The binder covered a patch of a helix-turn-helix transcriptional regulator from a Gemmatimonadota bacterium, made up of a helical face, neighbouring strands and adjoining loops. This surface was largely polar and rich in arginine, with a phenylalanine and a methionine among its few hydrophobic side chains. All structures and binding effects described here were computed, and none was measured.

Target sequence: MIRFSNTDRRRLARCCHALSDETRLRILERLSTGERCVCELTAALGAGQSRLSFHLKTLRDAGLVRDRRDGRWMYYAIDPEAVAEVGQLLGRVAARPQHQLPVLV

Starting sequence of the 75-residue minibinder: NKSKSGKTREELEAELDELYEKMMARYRRRKAAGEPESEEDAKMYDAYFAFMRDYGDDEDEIAAFIEYMKKFLAQ

Predicted starting complex, target first:
């Protein structure tokens, strides 16, 4: 039986909540090819600055993205280790037992 | 719960976004004119980005920040 630590369970729940929105998934798609400024994200998503800022804060609070400021530009990038950790944690519940056999066609 | 302003969240966000565009238009005009950035302008930009970085659900704070931006942009 898989057991998450309390810390891992709370973190996974926060990350899954942050990922449960189509706009936030589209943000991650845009960031998958590199760091973007907020202005690029508003243009690409057709979203207002404040609505986008709320989504970006949700993603940052979950640790899935990082921000930095350069003058009058806010930039966001995926935190690749954080995203990989979510995938690793979820993969633990799907891990095959020892002596796994694929389903034969 | 509506804010004390009586505006919906959508109305507050539309107003905040409009003020952001005015602020950036002012920045672009001054930069194109070769004007150095004033200390007041730099403070407004810093305040805006700090507010938006931690943008949350307190609609009274949003309304108060809108009034702060309006005062700055009226100068």
């Amino acid at each position: 039986m898989i057991r998450f630590s309390n810390t891992d369970r709370r973190r996974l729940a926060r990350c899954c909540h942050a990922l449960s929105d189509e706009t936030r998934l589209r943000i991650l798609e845009r960031l998958s090819t590199g760091e973007r400024c907020v202005c690029e994200l508003t243009a690409a998503l057709g979203a207002g600055q404040s609505r986008l800022s709320f989504h970006l804060k949700t993603l940052r609070d979950a640790g899935l993205v990082r921000d930095r400021r350069d003058g009058r530009w806010m930039y966001y990038a995926i935190d690749p280790e954080a995203v990989a950790e979510v995938g690793q944690l979820l993969g633990r519940v799907a891990a095959r037992p020892q002596h796994q056999l694929p389903v034969l066609v | 719960n509506k804010s004390k302003s009586g505006k919906t969240r959508e109305e507050l966000e539309a107003e905040l976004d409009e003020l952001y565009e005015k602020m950036m238009a002012r920045y672009r005009r001054r930069k194109a004119a070769g004007e150095p950035e004033s200390e007041e302008d730099a403070k407004m930009y810093d305040a805006y980005f700090a507010f938006m970085r931690d943008y949350g659900d307190d609609e009274d704070e949003i309304a108060a920040f809108i009034e702060y931006m309006k005062k700055f942009l009226a100068q």

Each design was made from the working design, the best one up to that point. The first carried E13D and Y55N. Binder E13, in the first helix, had rested against target S50 and formed a salt bridge with target R51, while loop residue Y55 had covered target S50, S53 and F54. Predicted association was strongly disfavored relative to the starting design. D13 kept the salt bridge, but N55 made no stable contact and the binder shifted on the target. Either the shorter acid or the loss of the ring may have unseated it.

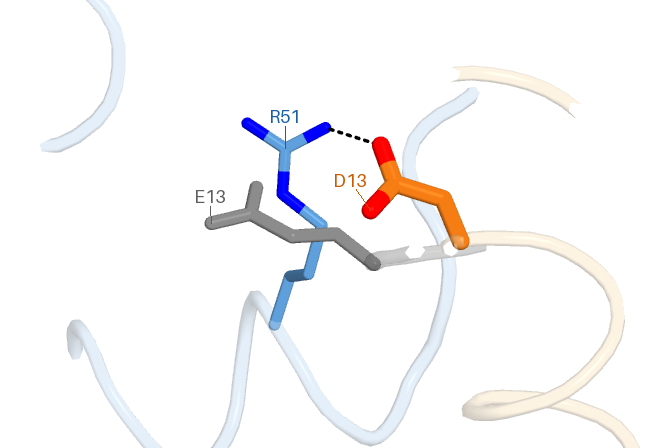
E13D beside target R51, with the old binder laid onto the new pose; the old side chain is gray, the new one orange and target residues blue. Each close-up shows one of several predicted models, with close polar atoms joined by dashes; the description keeps to bonds found in a majority of the models.

The second design combined N1K at the amino terminus with D60E in the third helix, where neither original residue had steadily touched the target. This binder was predicted to stick worse than the working design. The new side chains also stayed clear of the target, and although some contacts elsewhere rearranged, they offered no clear explanation.

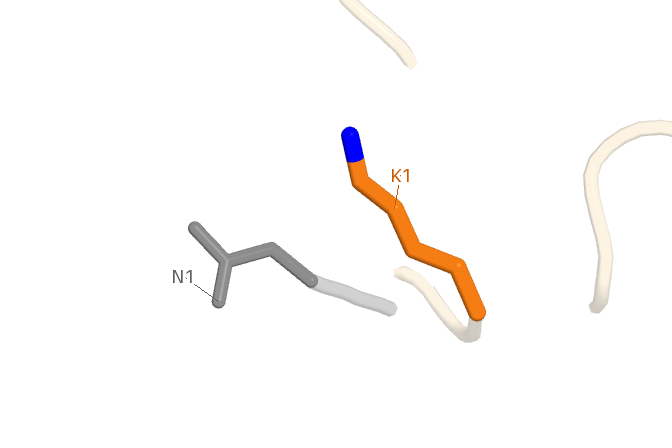
N1K, with the old binder laid onto the new pose and no target residue near enough to be drawn.

Next came L16Q and R53V. Binder L16 had only grazed target S50, whereas R53, in the second helix, had formed a salt bridge with target D67 and lain against target R60, to which its backbone was hydrogen bonded. With these mutations, the binder bound less strongly in the model. Q16 remained marginal, and V53 kept the backbone bond and touched target D67 and M74. Valine cannot pair with an acid, so the missing salt bridge was a plausible cause.

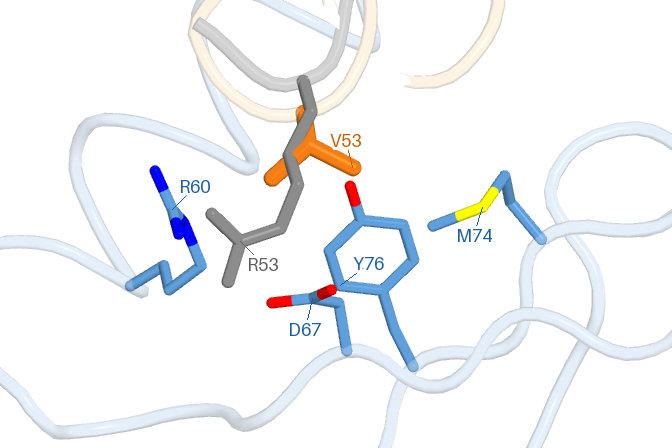
R53V with target R60, D67, M74 and Y76.

D46N and R53Q put amides in place of the binder residues that had formed salt bridges with target R69 and D67, respectively. According to the prediction, this variant bound far worse than the working design. N46 only brushed the target, while Q53 hydrogen bonded to target D67 and touched M74. Neutral polar groups apparently could not replace the charge pairs, though the two losses were not separated.

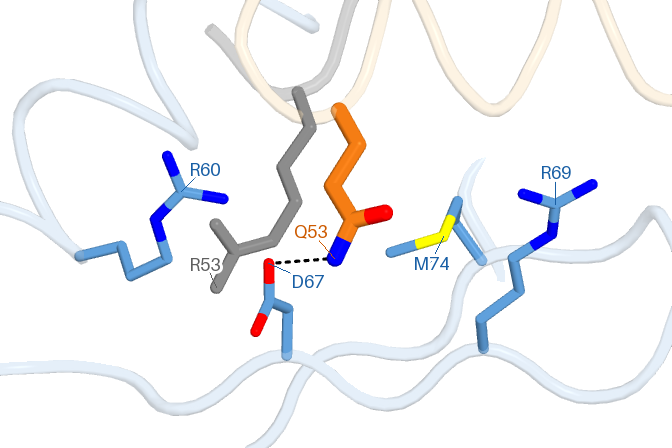
R53Q with target R60, D67, R69 and M74.

E13S and Y20L both altered the first helix, where E13 had paired with target R51 and Y20 had leaned on target Q49. Computed binding was far worse than that of the working design. L20 preserved its contact, and S13 touched target R51 without a salt bridge. Binder E10 paired with that arginine instead, but Y55 lost its hold on target S50 and S53, suggesting that an acid one turn away was a poor substitute.

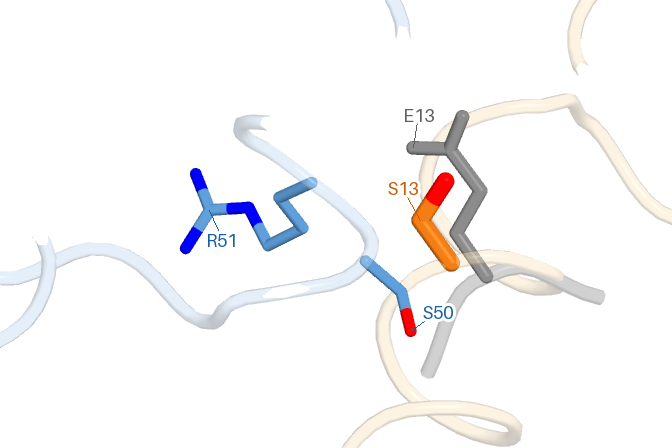
E13S with target S50 and R51.

In the second helix, M52L and D54I replaced a methionine lying on target S50 and S53 and an aspartate paired with target R60. Together they had a roughly neutral influence on predicted binding and were not kept. L52 settled against target S53 and F54, and I54 merely skimmed target K57. Either the salt bridge mattered little, or new packing around target F54 offset its loss.

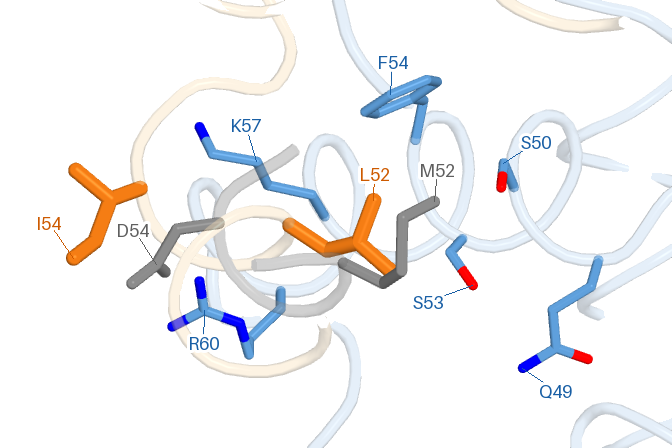
M52L and D54I with target Q49, S50, S53, F54, K57 and R60.

The seventh design carried Y48F and D57S. Binder Y48 had lightly touched target Q49, and loop residue D57 had rested on target F54. Association was disfavored in the model relative to the working design. Neither replacement held a contact, and the salt bridge between binder E13 and target R51 disappeared. These peripheral residues may have helped to position the binder along the target helix.

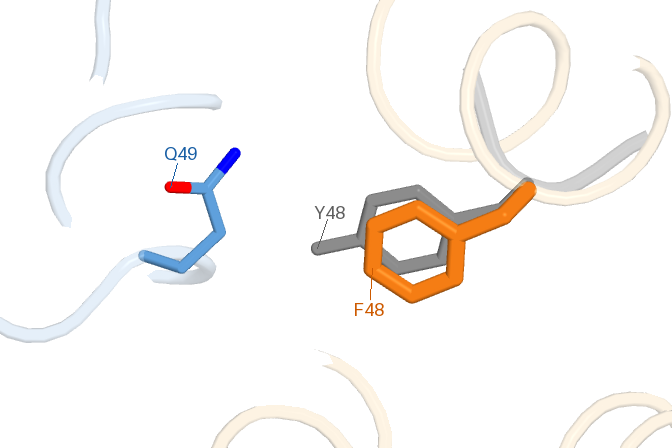
Y48F with target Q49.

Y20L then returned alongside G56S, at positions that had contacted target Q49 and grazed target F54, respectively. This binder was expected to stick about as well as the working design, which was retained. L20 still met target Q49, and S56 had no lasting contact. The ring at position 20 thus seemed dispensable, pointing to E13S as the likelier cause of the fifth design's decline.

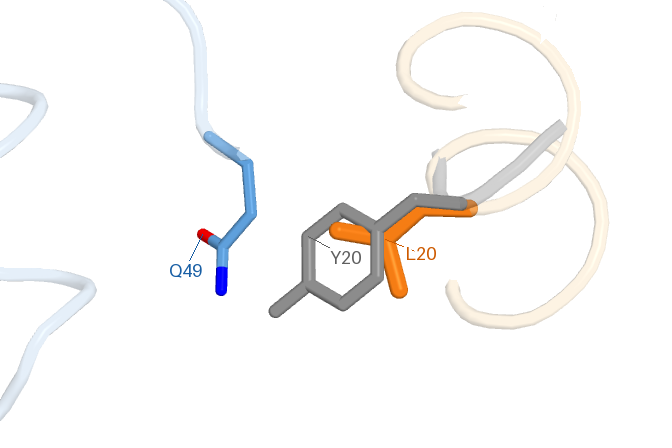
Y20L with target Q49.

R30K and R53S changed two binder arginines, the first without a stable target contact and the second paired with target D67. Bearing both, the binder was predicted to bind less strongly. K30 stayed off the target, and S53 hydrogen bonded to target R60 but no longer engaged D67. Binder D54 also lost its salt bridge to target R60, so weaker charge pairing in this region was a likely reason.

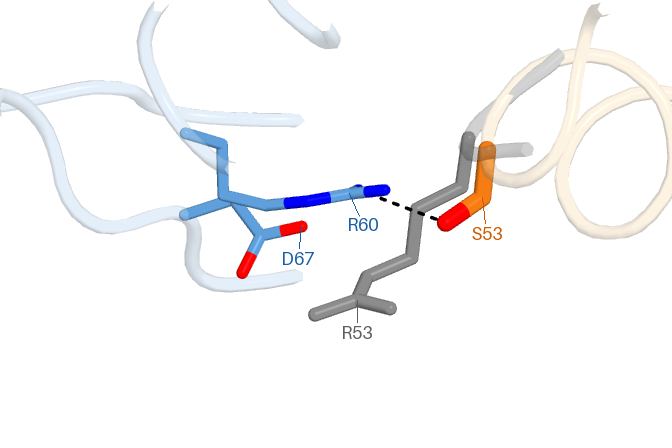
R53S with target R60 and D67.

E13P and Y20F revisited the glutamate beside target S50 and R51 and the tyrosine on target Q49. The prediction placed this variant far below the working design. F20 maintained its contact, while position 13 was left with only a backbone hydrogen bond to target S50. Proline removed the charge facing target R51 and may also have distorted the first helix.

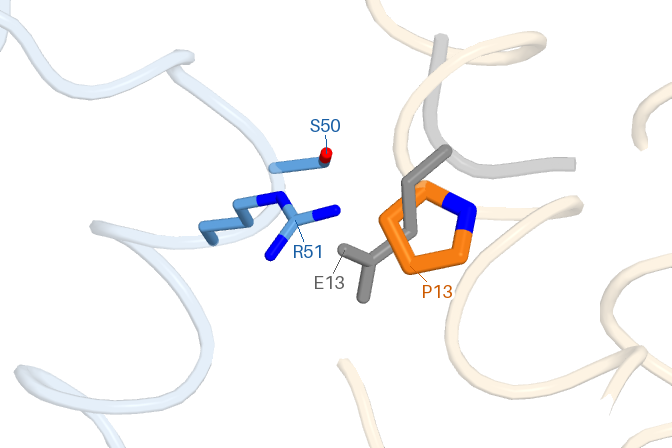
E13P with target S50 and R51.

The next design combined E37R with F49W. Binder E37, in a loop, had formed a salt bridge with target R72, and F49 had lain among target R69, R72 and M74. Modelled binding was on par with that of the working design, and neither mutation was adopted. R37 lost contact, whereas W49 reached target V38 and Q49 and hydrogen bonded to the backbone of target R72. A gain and a loss may have cancelled, or both may have been small.

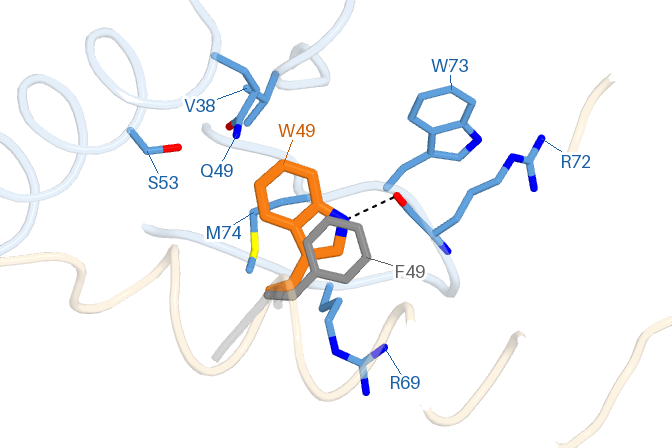
F49W with target V38, Q49, S53, R69, R72, W73 and M74.

E39P and Y45F altered the second helix, where E39 had made no steady contact and Y45 had lain against target R72. Their computed influence on binding was about neutral, and the working design stood. P39 remained away from the target and F45 kept the arginine contact, suggesting that the tyrosine hydroxyl contributed little.

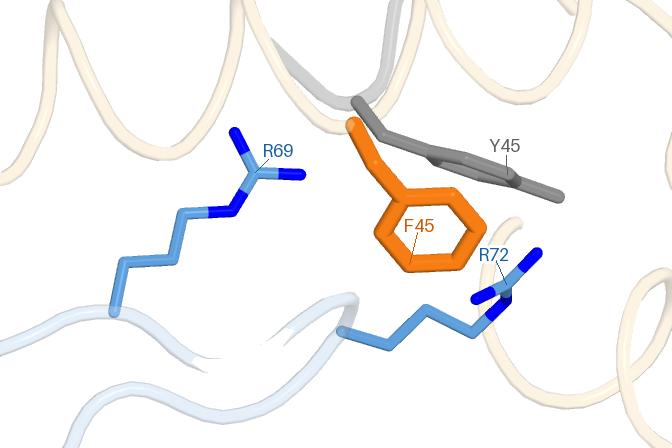
Y45F with target R69 and R72.

Y45E and D54N replaced that same tyrosine on target R72 and the aspartate paired with target R60. For this binder, predicted association was favored over the working design, and both mutations were carried forward. E45 still lay along target R72 and now formed a salt bridge with it, and binder M24 also came against that arginine. N54 only brushed target K57 and R60. Glutamate probably suited the site by adding an opposite charge while preserving contact, although a contribution from D54N could not be excluded.

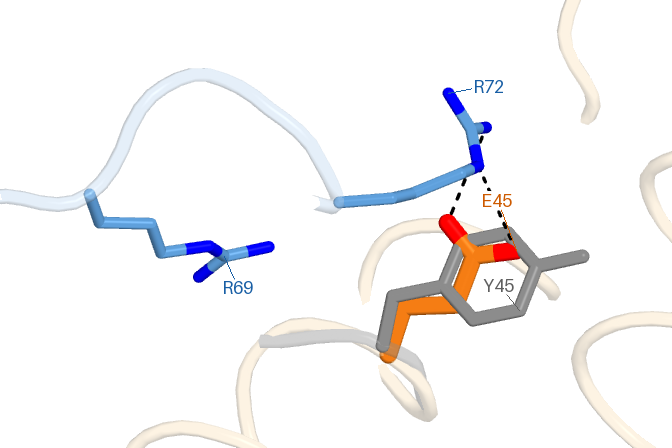
Y45E with target R69 and R72.

On this new background, Y27E and R53E replaced a tyrosine touching target R72 and the arginine paired with target D67. The binder was predicted to stick far worse than the working design. It could not be placed reliably on the target, so no new contacts could be assigned. Repulsion between E53 and target D67 was a reasonable guess, with the lost ring as another possible cost.

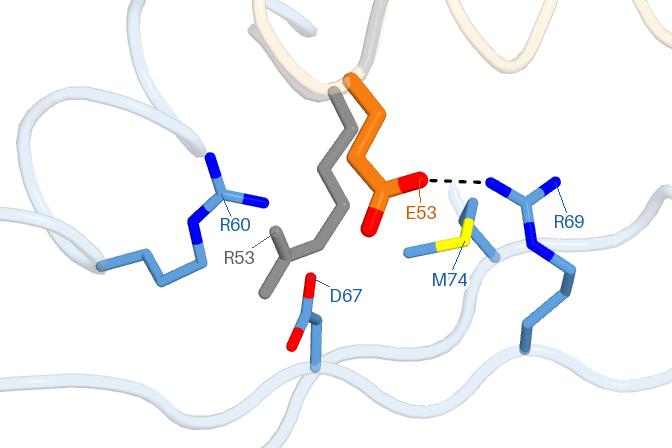
R53E with target R60, D67, R69 and M74.

E13Y and E45L exchanged the glutamates paired with target R51 and R72 for uncharged residues. So substituted, the binder bound far less strongly in the model. Y13 spread over target S50, R51 and F54, and L45 still touched target R72, but both salt bridges were gone. Packing alone appeared insufficient at these arginines.

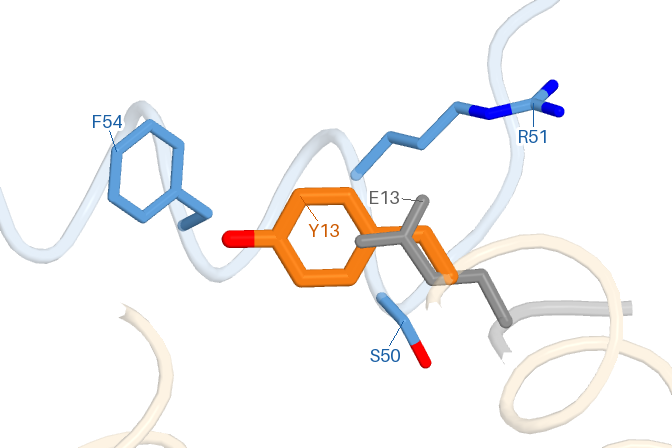
E13Y with target S50, R51 and F54.

E13D and R53D placed aspartates at the positions that had formed salt bridges with target R51 and D67. According to the prediction, the variant bound far worse than the working design. Its placement was too uncertain for contacts to be read. D53 would presumably have faced a like charge on target D67, and the shorter reach of D13 may have added to the penalty.

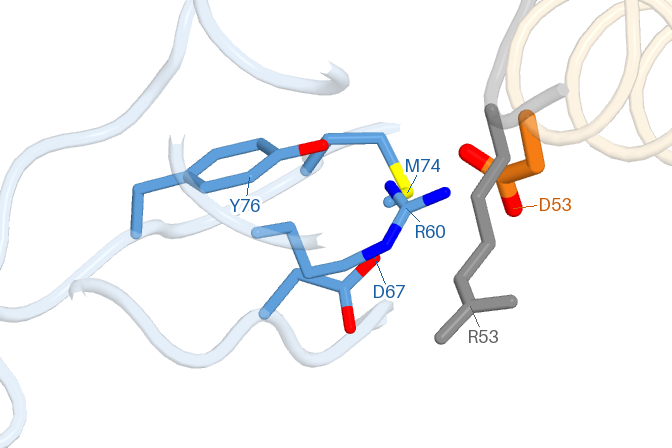
R53D with target R60, D67, M74 and Y76, the variant laid onto the earlier design's pose.

Another design paired E40A with Y55I. Binder E40 had no stable contact, and Y55 had covered target S50, S53 and F54. Computed binding was better than that of the working design, which this design replaced. A40 stayed off the target, I55 sat against target S53 and F54, and binder E13 gained a backbone hydrogen bond to target S50 and closer contact with R51. A compact hydrophobic residue may have preserved the packing that asparagine lost while letting the first helix settle, though the effect of E40A was not isolated.

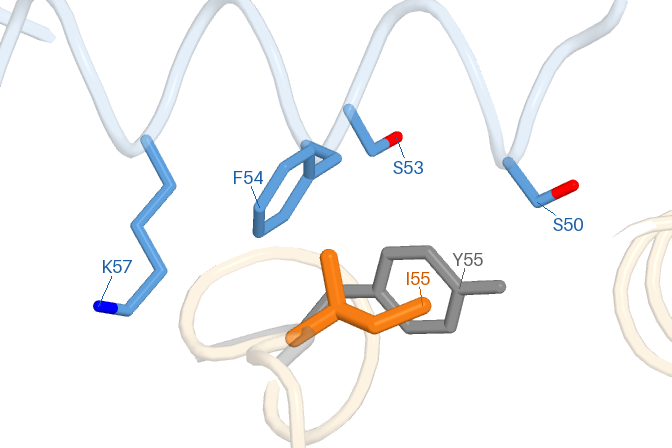
Y55I with target S50, S53, F54 and K57.

M24D and F49Q replaced two hydrophobic binder residues, M24 against target R72 and F49 against target R69 and R72. The pair favored predicted binding and was incorporated into the working design. D24 formed a salt bridge with target R72, while binder E37 lost its own, and binder Q49 kept the contact with target R69. Polar side chains probably suited this charged patch, and an acid on a helix may have been a steadier partner than one on a loop.

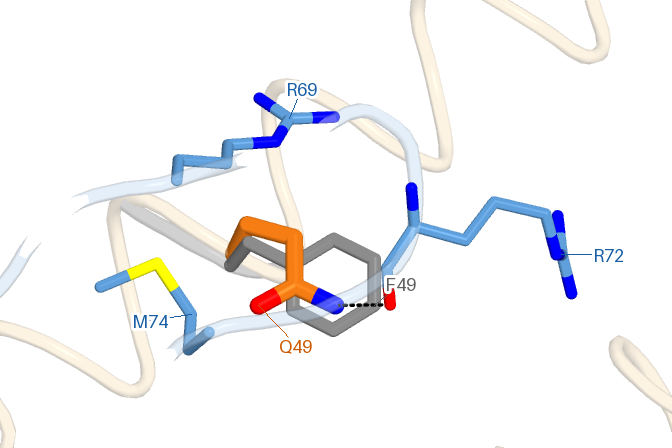
F49Q with target R69, R72 and M74.

E13V and D24Y then changed the acids paired with target R51 and R72. Modelled association was strongly disfavored relative to the working design. V13 touched target S50, R51 and F54, and Y24 moved onto target W73. Binder E37 regained its salt bridge with target R72, but neither this nor the new packing seemed to make up for the lost charge pairs.

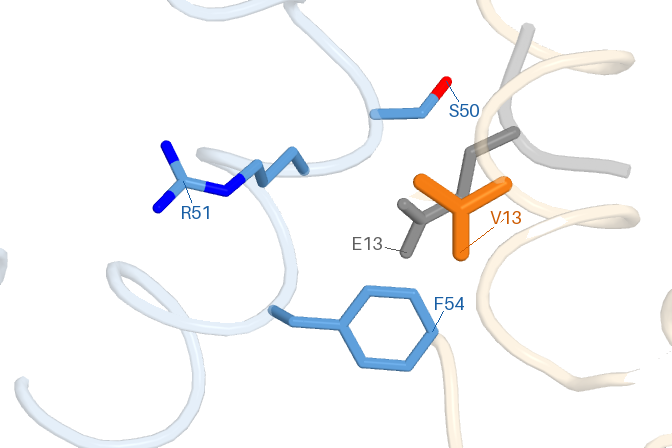
E13V with target S50, R51 and F54.

The best design overall was the eighteenth, carrying M24D, E40A, Y45E, F49Q, D54N and Y55I. It was predicted to bind far better than the starting design, with a confidently modelled interface.

Final sequence: NKSKSGKTREELEAELDELYEKMDARYRRRKAAGEPESEADAKMEDAYQAFMRNIGDDEDEIAAFIEYMKKFLAQ

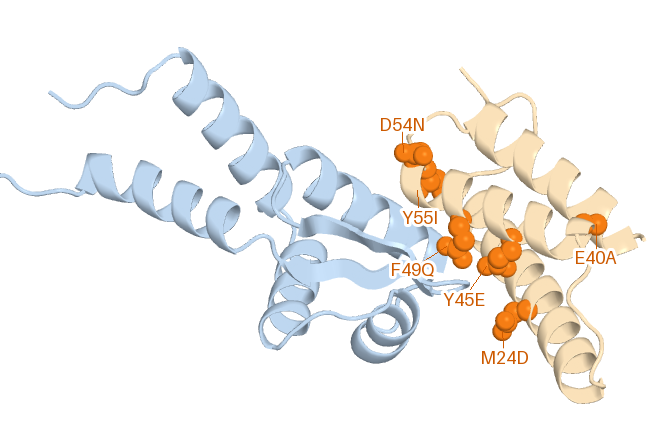
The final complex, with the target in pale blue, the binder in pale orange and side chains that differ from the start as orange spheres.

The predictions favored a binder that matched the target's charges site by site. On the first helix, this meant glutamate at position 13 for target R51, with D17, which was never varied, hydrogen bonding to target Q49 and S50. Acids at binder positions 24 and 45 flanked target R72 alongside binder Y27, while binder D46 and Q49 met target R69. Position 53 called for the opposite charge, an arginine to pair with target D67. The nonpolar patch at target F54 was served by a compact hydrophobic residue, isoleucine, at binder position 55, with binder D57 beside it, and binder Y48 offered a hydrogen bond to target Q49.

Binder positions 20, 49, 52 and 54 appeared more permissive. By contrast, every design that replaced binder E13 or R53 was predicted to bind worse, even when aspartate preserved the charge at 13. The predictions also argued against an acid facing target D67, a small polar residue at binder position 55, and trading the acids that faced target R51 and R72 for hydrophobic bulk. Because mutations were always made in pairs, these preferences for individual positions remained inferences.